How does a small protein grip a surface made mostly of loops? Such a site mixes exposed backbone groups, which need hydrogen-bond partners once water is pushed away, with nonpolar rings and scattered charges. That is the problem posed by our target, a DUF3304 domain-containing protein from Variovorax. All the structures and binding effects that follow are predicted by computation, and none is measured.

The target sequence: MKTITAGNASNRSRLASRLWRSVGVSYLVLMLIACDNNEMLAGDVTGYNHMPDSGWSIAGFTINGAGGSNAQPGSGAGNSCCMSFPKHWQPGMKAKIRWVYDVKVGDPRTPPPPQEAEVDIPEYTTKTAGAVQVHFYSDHRVKVVISIYGLGHPRYPMTAEDKLPWVTRNDIVDE

The starting design, a 71-residue minibinder: MKKIAEYDVPYEFYNADDPDSDNGLFGNLSAFISEYLGYNPDDPDDKIVPEIYIKTDDDGKPKIRVRWIEV

Co-folded model of the target and the binder:
């Protein structure tokens, strides 16, 4: 009745050792792959207020929890440190932006209520990744660009219409 | 040399003298070039170069003209 002895134990020990080594190699490969894809960058946060005639300032904002400063109508925000983002862009990356409006001293109007939006982060490359740039438009519209380029650069990924009021459409098209 | 783009920037957007303006990006010429334009003269792969000058438009108001040229 006792036919299961040292031979079976030796075979199970070798099988367990081979399985353990196979698991160890697979685990090591997975770790190496994960390390290659987990690198993060950081960029200063800034903004643009594309509403020169509205009288609404951006009193402050956040993007994915990172703080941005104020932007007067038709003006830019200062640089704030910093938002972390993946070195390698992936489809479906989102930014959650929250912002508050204000008016300048002496304006009797009530500013619009606080806003929140979630927007796509446009594709960037490892060479073009840079400052996190939030663009505020009328009707509570918002866009994001992560780039080493600024609004005035020809390689900035925005249409001429989206660059108003700083870049006039006619000057870009006609010459 | 080939012209790539040419446009005007309103001078008040650049001007740091307005106390009601937040001009942190555009408070001086260095910030205008490095931040608004995002121009890096040390990038060996970037063949487009900005020219910057002041002009006056039809209403007598000054503005900054930016002209991008491929070299």
């Amino acid at each position: 009745m006792k036919t299961i002895t040292a031979g079976n134990a030796s075979n199970r020990s070798r099988l367990a050792s081979r399985l353990w080594r196979s698991v160890g190699v697979s685990y090591l490969v997975l770790m190496l792959i994960a390390c290659d894809n987990n690198e993060m960058l950081a960029g200063d946060v800034t903004g643009y207020n594309h509403m020169p005639d509205s009288g609404w300032s951006i009193a402050g904002f956040t993007i994915n929890g990172a703080g941005g400063s104020n932007a007067q109508p038709g003006s830019g925000a200062g640089n704030s440190c910093c938002m972390s983002f993946p070195k390698h862009w992936q489809p479906g990356m989102k930014a959650k932006i929250r912002w508050v409006y204000d008016v300048k001293v002496g304006d009797p109007r009530t500013p619009p209520p606080p806003q929140e939006a979630e927007v796509d982060i446009p594709e960037y490359t490892t060479k073009t990744a840079g400052a996190v740039q939030v663009h505020f438009y009328s009707d509570h519209r918002v866009k994001v660009v992560i780039s080493i380029y600024g609004l005035g650069h020809p390689r900035y990924p925005m249409t001429a219409e989206d660059k108003l009021p700083w870049v006039t459409r006619n000057d870009i098209v006609d010459e | 040399m080939k012209k790539i783009a040419e446009y005007d920037v309103p001078y008040e957007f650049y001007n740091a003298d307005d106390p009601d303006s937040d001009n942190g990006l555009f408070g001086n010429l260095s910030a205008f070039i490095s931040e608004y334009l995002g121009y890096n003269p040390d990038d060996p792969d970037d063949k487009i170069v900005p020219e910057i000058y002041i002009k006056t438009d039809d209403d007598g108001k000054p503005k900054i003209r930016v002209r991008w040229i491929e070299v």

At the start, binder Tyr7, Tyr36, Leu37 and Trp68 gather around target Gly152, while binder Pro10 and Phe13 lie against target Trp166. Each mutant is built on the best design so far, the baseline, and compared with it.

What does V9Y do in the binder's first strand?

Prediction: The mutant ranks worse. Val9 only grazes target Trp166, whereas Tyr9 lies against target Gly152 and Val167 and hydrogen-bonds to the Gly152 backbone. Binder Tyr7 loses its own bond to that backbone, so the two tyrosines may be competing for one partner. Valine stays.

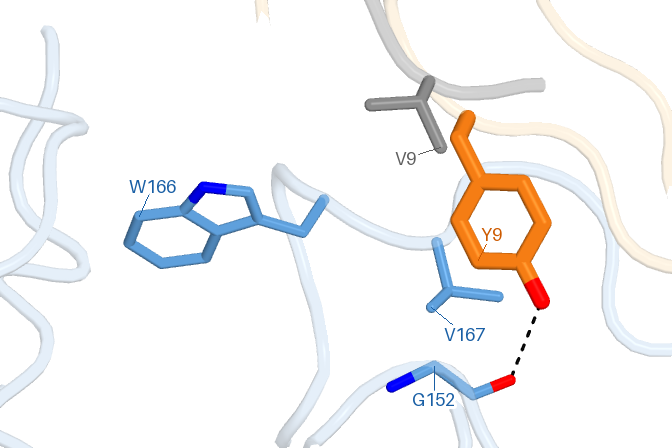
V9Y near target Gly152, Trp166 and Val167, with the old side chain gray, the new one orange and target residues blue. Dashes in these pictures mark polar contacts in a single prediction; only those that persist from model to model count as bonds in the text.

What happens when Y36F removes a hydroxyl from the first helix?

Prediction: It ranks better and becomes the baseline. Like tyrosine, Phe36 contacts target Leu151, Gly152 and Trp166 and makes backbone hydrogen bonds with the first two. Binder Phe13 also gains a contact with target Gly74. The unchanged contacts at position 36 explain little, though a ring without a hydroxyl may be easier to bury.

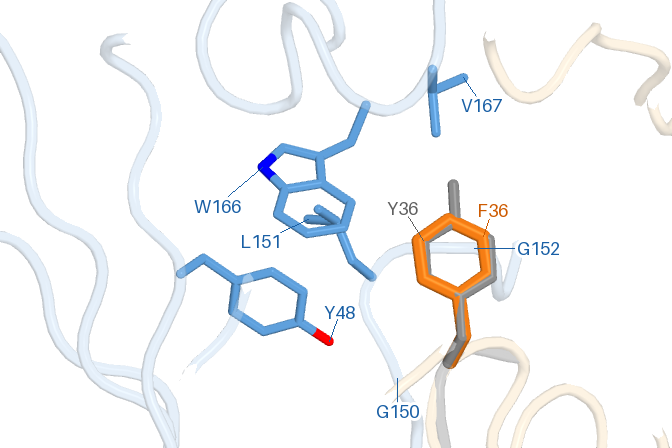
Y36F beside target Leu151, Gly152 and Trp166.

How does W68Y, a change of ring in the third strand, fare?

Prediction: It ranks far worse, and no reliable binding arrangement emerges. Trp68 covers target Gly152, His153 and Pro154 while hydrogen-bonding to the Gly152 backbone. Tyrosine is smaller and holds its donor elsewhere, so it probably cannot do both jobs. Tryptophan remains.

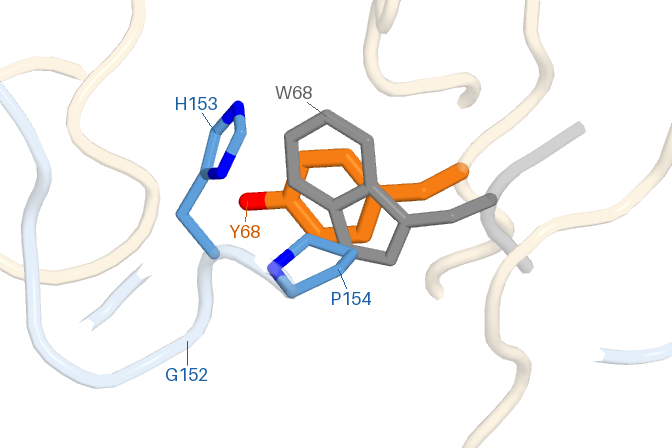
W68Y with target Gly152, His153 and Pro154.

And L37Y, in the first helix?

Prediction: This substitution ranks far worse and is dropped. Leu37 rests on target Gly152, but the mutant cannot be placed with confidence. Since glycine lets a partner come very close to the main chain, there may be no room for a large, rigid ring.

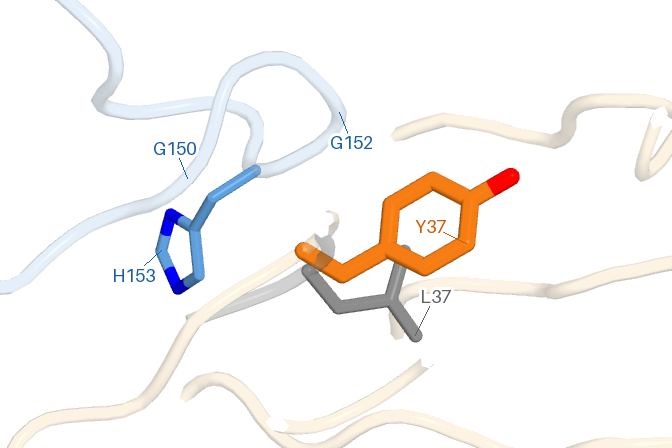
L37Y near target Gly150, Gly152 and His153.

What comes of moving a side-chain branch with I48L in the second strand?

Prediction: The design ranks better, and Leu48 is carried forward. In the baseline, Ile48 leans on target Arg155, and leucine reaches target Pro154 as well. New hydrogen bonds join binder Asp8 to target Asn170 and binder Asp46 to target His153. Leucine's shape may let the binder settle more closely on this loop.

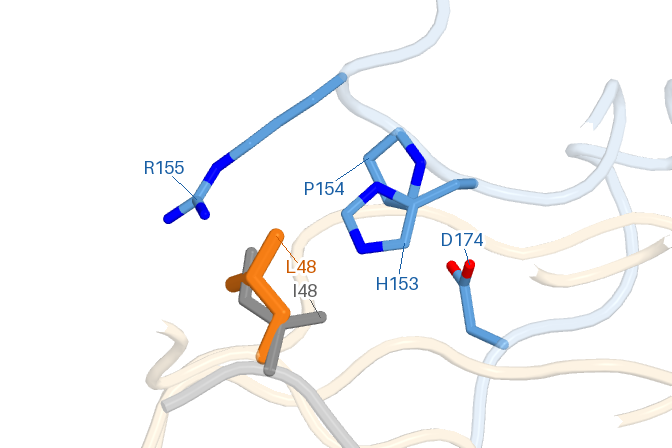
I48L among target His153, Pro154, Arg155 and Asp174.

With Leu48 in place, what does L37Y do?

Prediction: Again it ranks far worse. Where Leu37 meets target Gly152, tyrosine leaves no dependable complex to inspect. The same result on two baselines suggests a local problem of fit, and leucine stays.

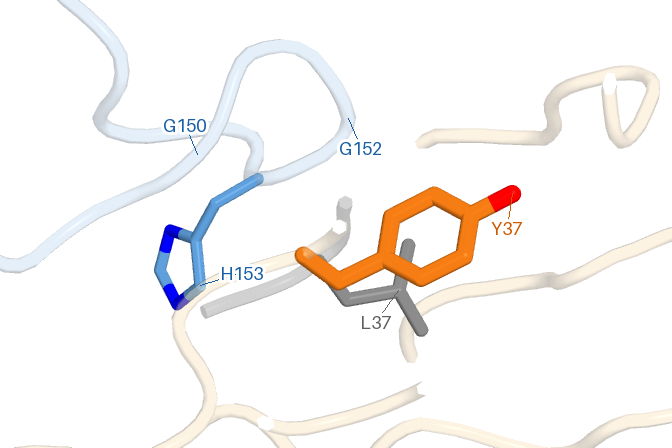
L37Y in the Leu48 binder, with target Gly150, Gly152 and His153.

What if Y7G removes a side chain from the first strand?

Prediction: The result ranks far worse, so Tyr7 is kept. The tyrosine contacts target Gly152 and Val167 and bonds to the Gly152 backbone, whereas glycine merely brushes target Thr168 and Asn170. The binder shifts, and although its Ala5 meets target Pro154, its Asp8 loses hydrogen bonds to Thr168 and Asn170. The ring probably anchors this strand, which glycine's flexibility may loosen further.

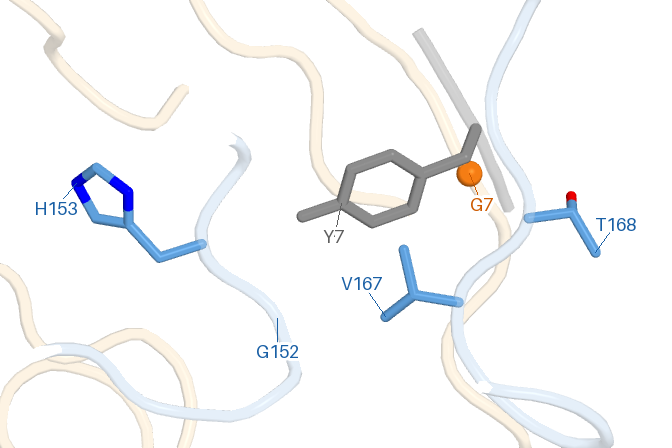
Y7G with target Gly152, His153, Val167 and Thr168.

What follows when D45N neutralizes a charge in a binder loop?

Prediction: The ranking is essentially unchanged, and the baseline stands. Asp45 forms a salt bridge with target Lys127, while asparagine hardly reaches that lysine or target Arg155. Elsewhere, gains include a backbone hydrogen bond between binder Glu6 and target Asp171, but binder Asp8 releases target Asn170. Either the bridge is worth little or the changes cancel.

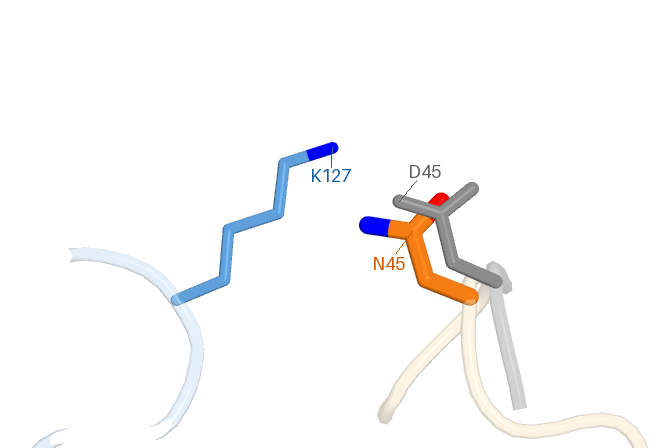
D45N beside target Lys127.

How does P10R/L25V/G38Q, spread over the first strand and the loops, compare?

Prediction: It ranks worse and is set aside. Pro10 lies on target Trp166; arginine instead bonds to it backbone to backbone and contacts target Pro52 and Pro165. Position 25 trades packing against target Tyr48 for a backbone bond with target Gly76. Gln38 hydrogen-bonds to the backbone of target Ile148 and Gly150, which glycine only skims. The binder moves, however, and its Ile4 and Phe13 leave target Pro154 and Pro165, respectively. The new polar bonds may not repay the lost packing, but no single substitution can be blamed.

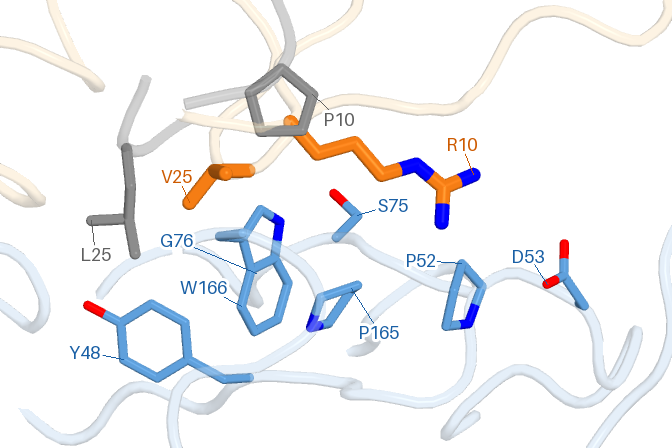
P10R and L25V with target Tyr48, Pro52, Gly76, Pro165 and Trp166.

What about F26L/L37T/W68N, in a loop, the first helix and the third strand?

Prediction: Together they rank far worse, with no trustworthy placement, and none is kept. In the baseline, Phe26 touches target Trp166, while Leu37 and Trp68 meet the target's Gly152 loop. All three shrink, and two become distinctly polar. Losing the tryptophan could be enough, given W68Y, but this mutant does not isolate it.

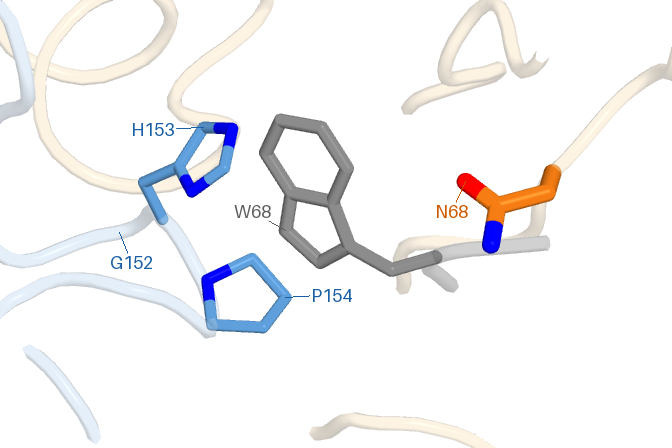
W68N laid onto the earlier design's pose, with target Gly152, His153 and Pro154.

What is the effect of the loop substitution D46S?

Prediction: It ranks about level with the baseline, which is retained. Asp46 hydrogen-bonds to target His153 and pairs with the charge of target Arg155. Serine makes no lasting contact, and the bond from binder Asp8 to target Asn170 also goes. These interactions seem to add little, perhaps because water competes for them.

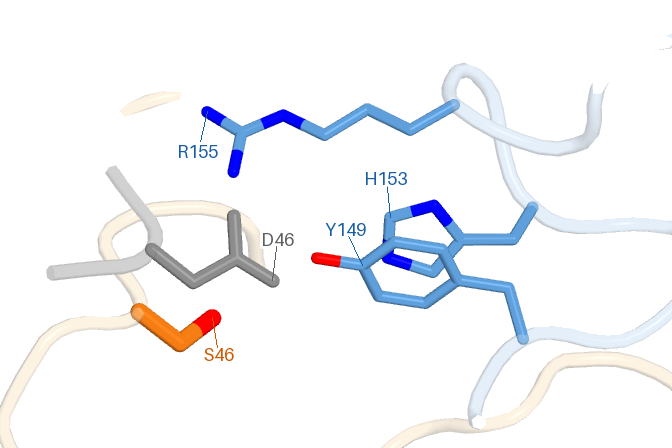
D46S near target Tyr149, His153 and Arg155.

Where does Y7E/L25I/G38Y, in the first strand and the loops, leave the design?

Prediction: It ranks far worse and is discarded, its position on the target uncertain. Glutamate puts a charge where Tyr7 covers target Gly152 and Val167, a plausible cause in light of Y7G. Yet isoleucine also reshapes the side chain facing target Tyr48, and Tyr38 adds bulk near target Gly150, so the causes cannot be separated.

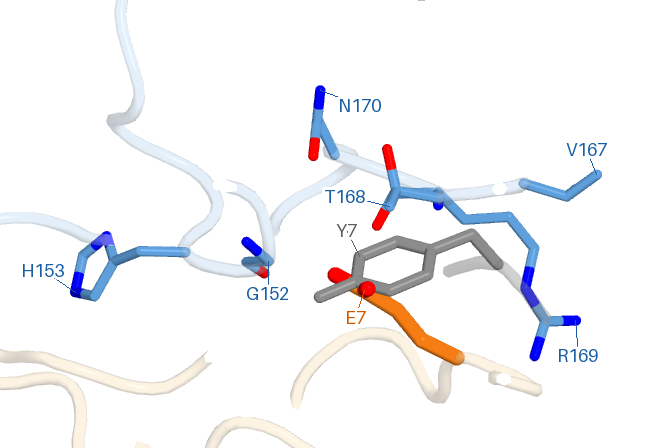
Y7E with target Gly152, His153 and Val167 through Asn170.

What should we expect from I4M/F26L/K47M, with one change in the first strand and two in loops?

Prediction: This mutant ranks far worse, leaving the baseline as it is. Ile4 sits on target Pro154, but Met4 only grazes target Asp171 and Ile172. Leu26 lacks phenylalanine's contact with target Trp166, and position 47 stays at the fringe of target Arg155. The binder shifts, breaking the bonds from its Asp8 to target Thr168 and Asn170. Lost nonpolar packing is a likely reason, though each substitution's share is unknown.

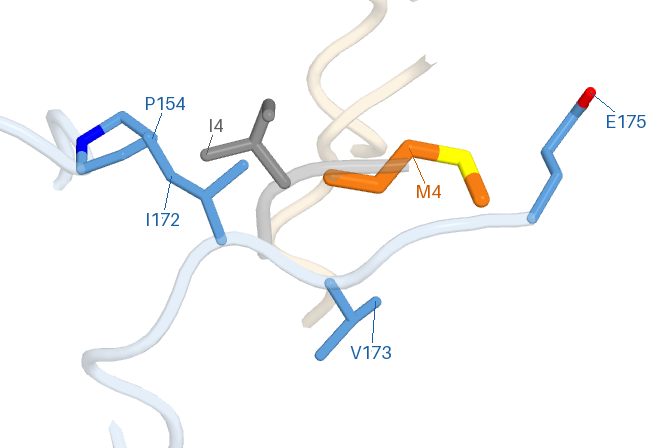
I4M among target Pro154, Ile172, Val173 and Glu175.

How does F13L/E35K/D46E, in the loops and first helix, turn out?

Prediction: The combination ranks better, and all three enter the baseline. Leu13 keeps phenylalanine's contacts with target Pro165 and Trp166 but loses Gly74. Lys35, like the glutamate before it, scarcely meets target Asn79 and Gly150. Glu46 retains the hydrogen bond to target His153 without the Arg155 salt bridge. Binder Ile4 and Asp8 lose contacts too, so the interface changes do not explain the gain.

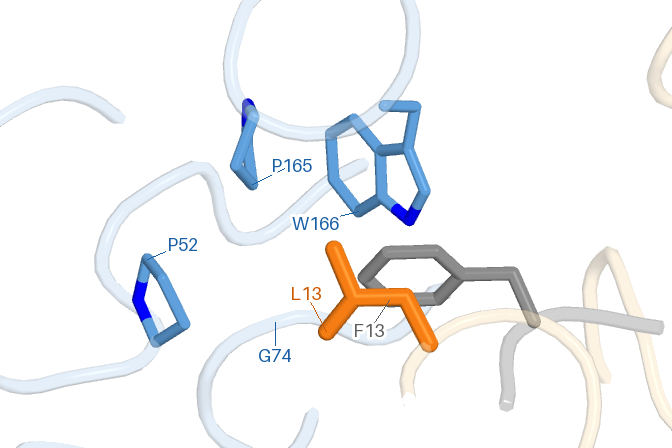
F13L with target Pro52, Gly74, Pro165 and Trp166.

What does D18T do in a binder loop?

Prediction: It ranks much the same and is not adopted. Asp18 rests against target Gln72, while threonine finds no steady partner. Binder Ile4 regains target Pro154 as binder Lys3 leaves target Val173. The Gln72 contact appears dispensable.

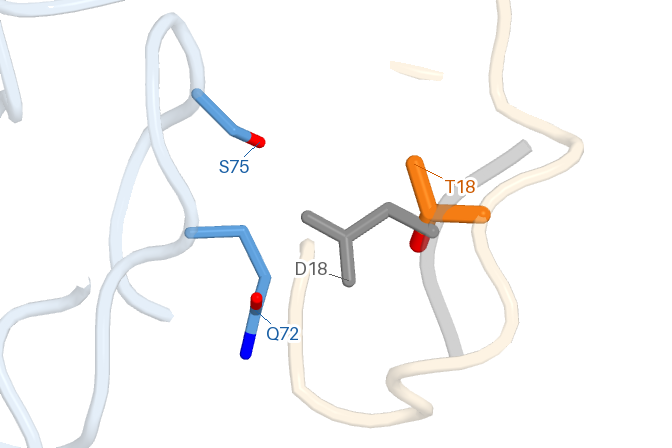
D18T beside target Gln72 and Ser75.

The best design overall carries F13L/E35K/Y36F/D46E/I48L. It ranks far better than the start, and its interface is predicted with confidence.

Its sequence: MKKIAEYDVPYELYNADDPDSDNGLFGNLSAFISKFLGYNPDDPDEKLVPEIYIKTDDDGKPKIRVRWIEV

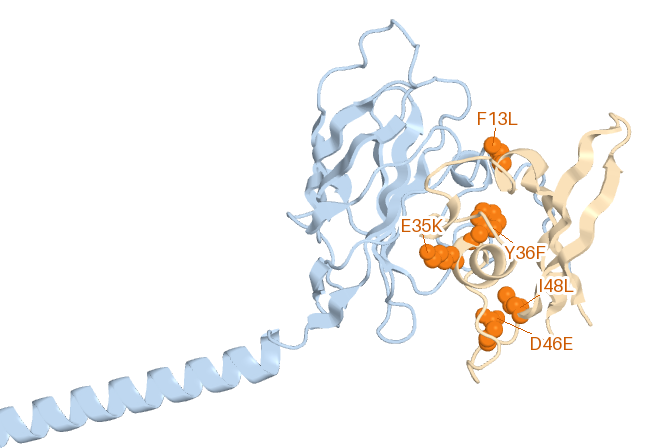
The final complex, with the target pale blue, the binder pale orange and side chains that differ from the start as orange spheres.

So what does this target want? The predictions favor a close-fitting nonpolar cluster around target Gly152, with hydrogen bonds to the exposed backbone. On the binder, that means tyrosine at 7 and tryptophan at 68, each supplying a ring and a donor, with phenylalanine at 36 and leucine at 37. They also favor leucine at 48 against target Pro154. Binder Pro10, Leu13 and Phe26 cover target Trp166, although none is tested alone.

The predictions disfavor shrinking binder residues 7 or 68, placing tyrosine at 37, or adding a rival for the Gly152 backbone at 9. Polar contacts from binder positions 18, 45 and 46 can each be given up with little predicted effect, and extra hydrogen bonds are no guarantee of a better design when nonpolar packing is lost along the way.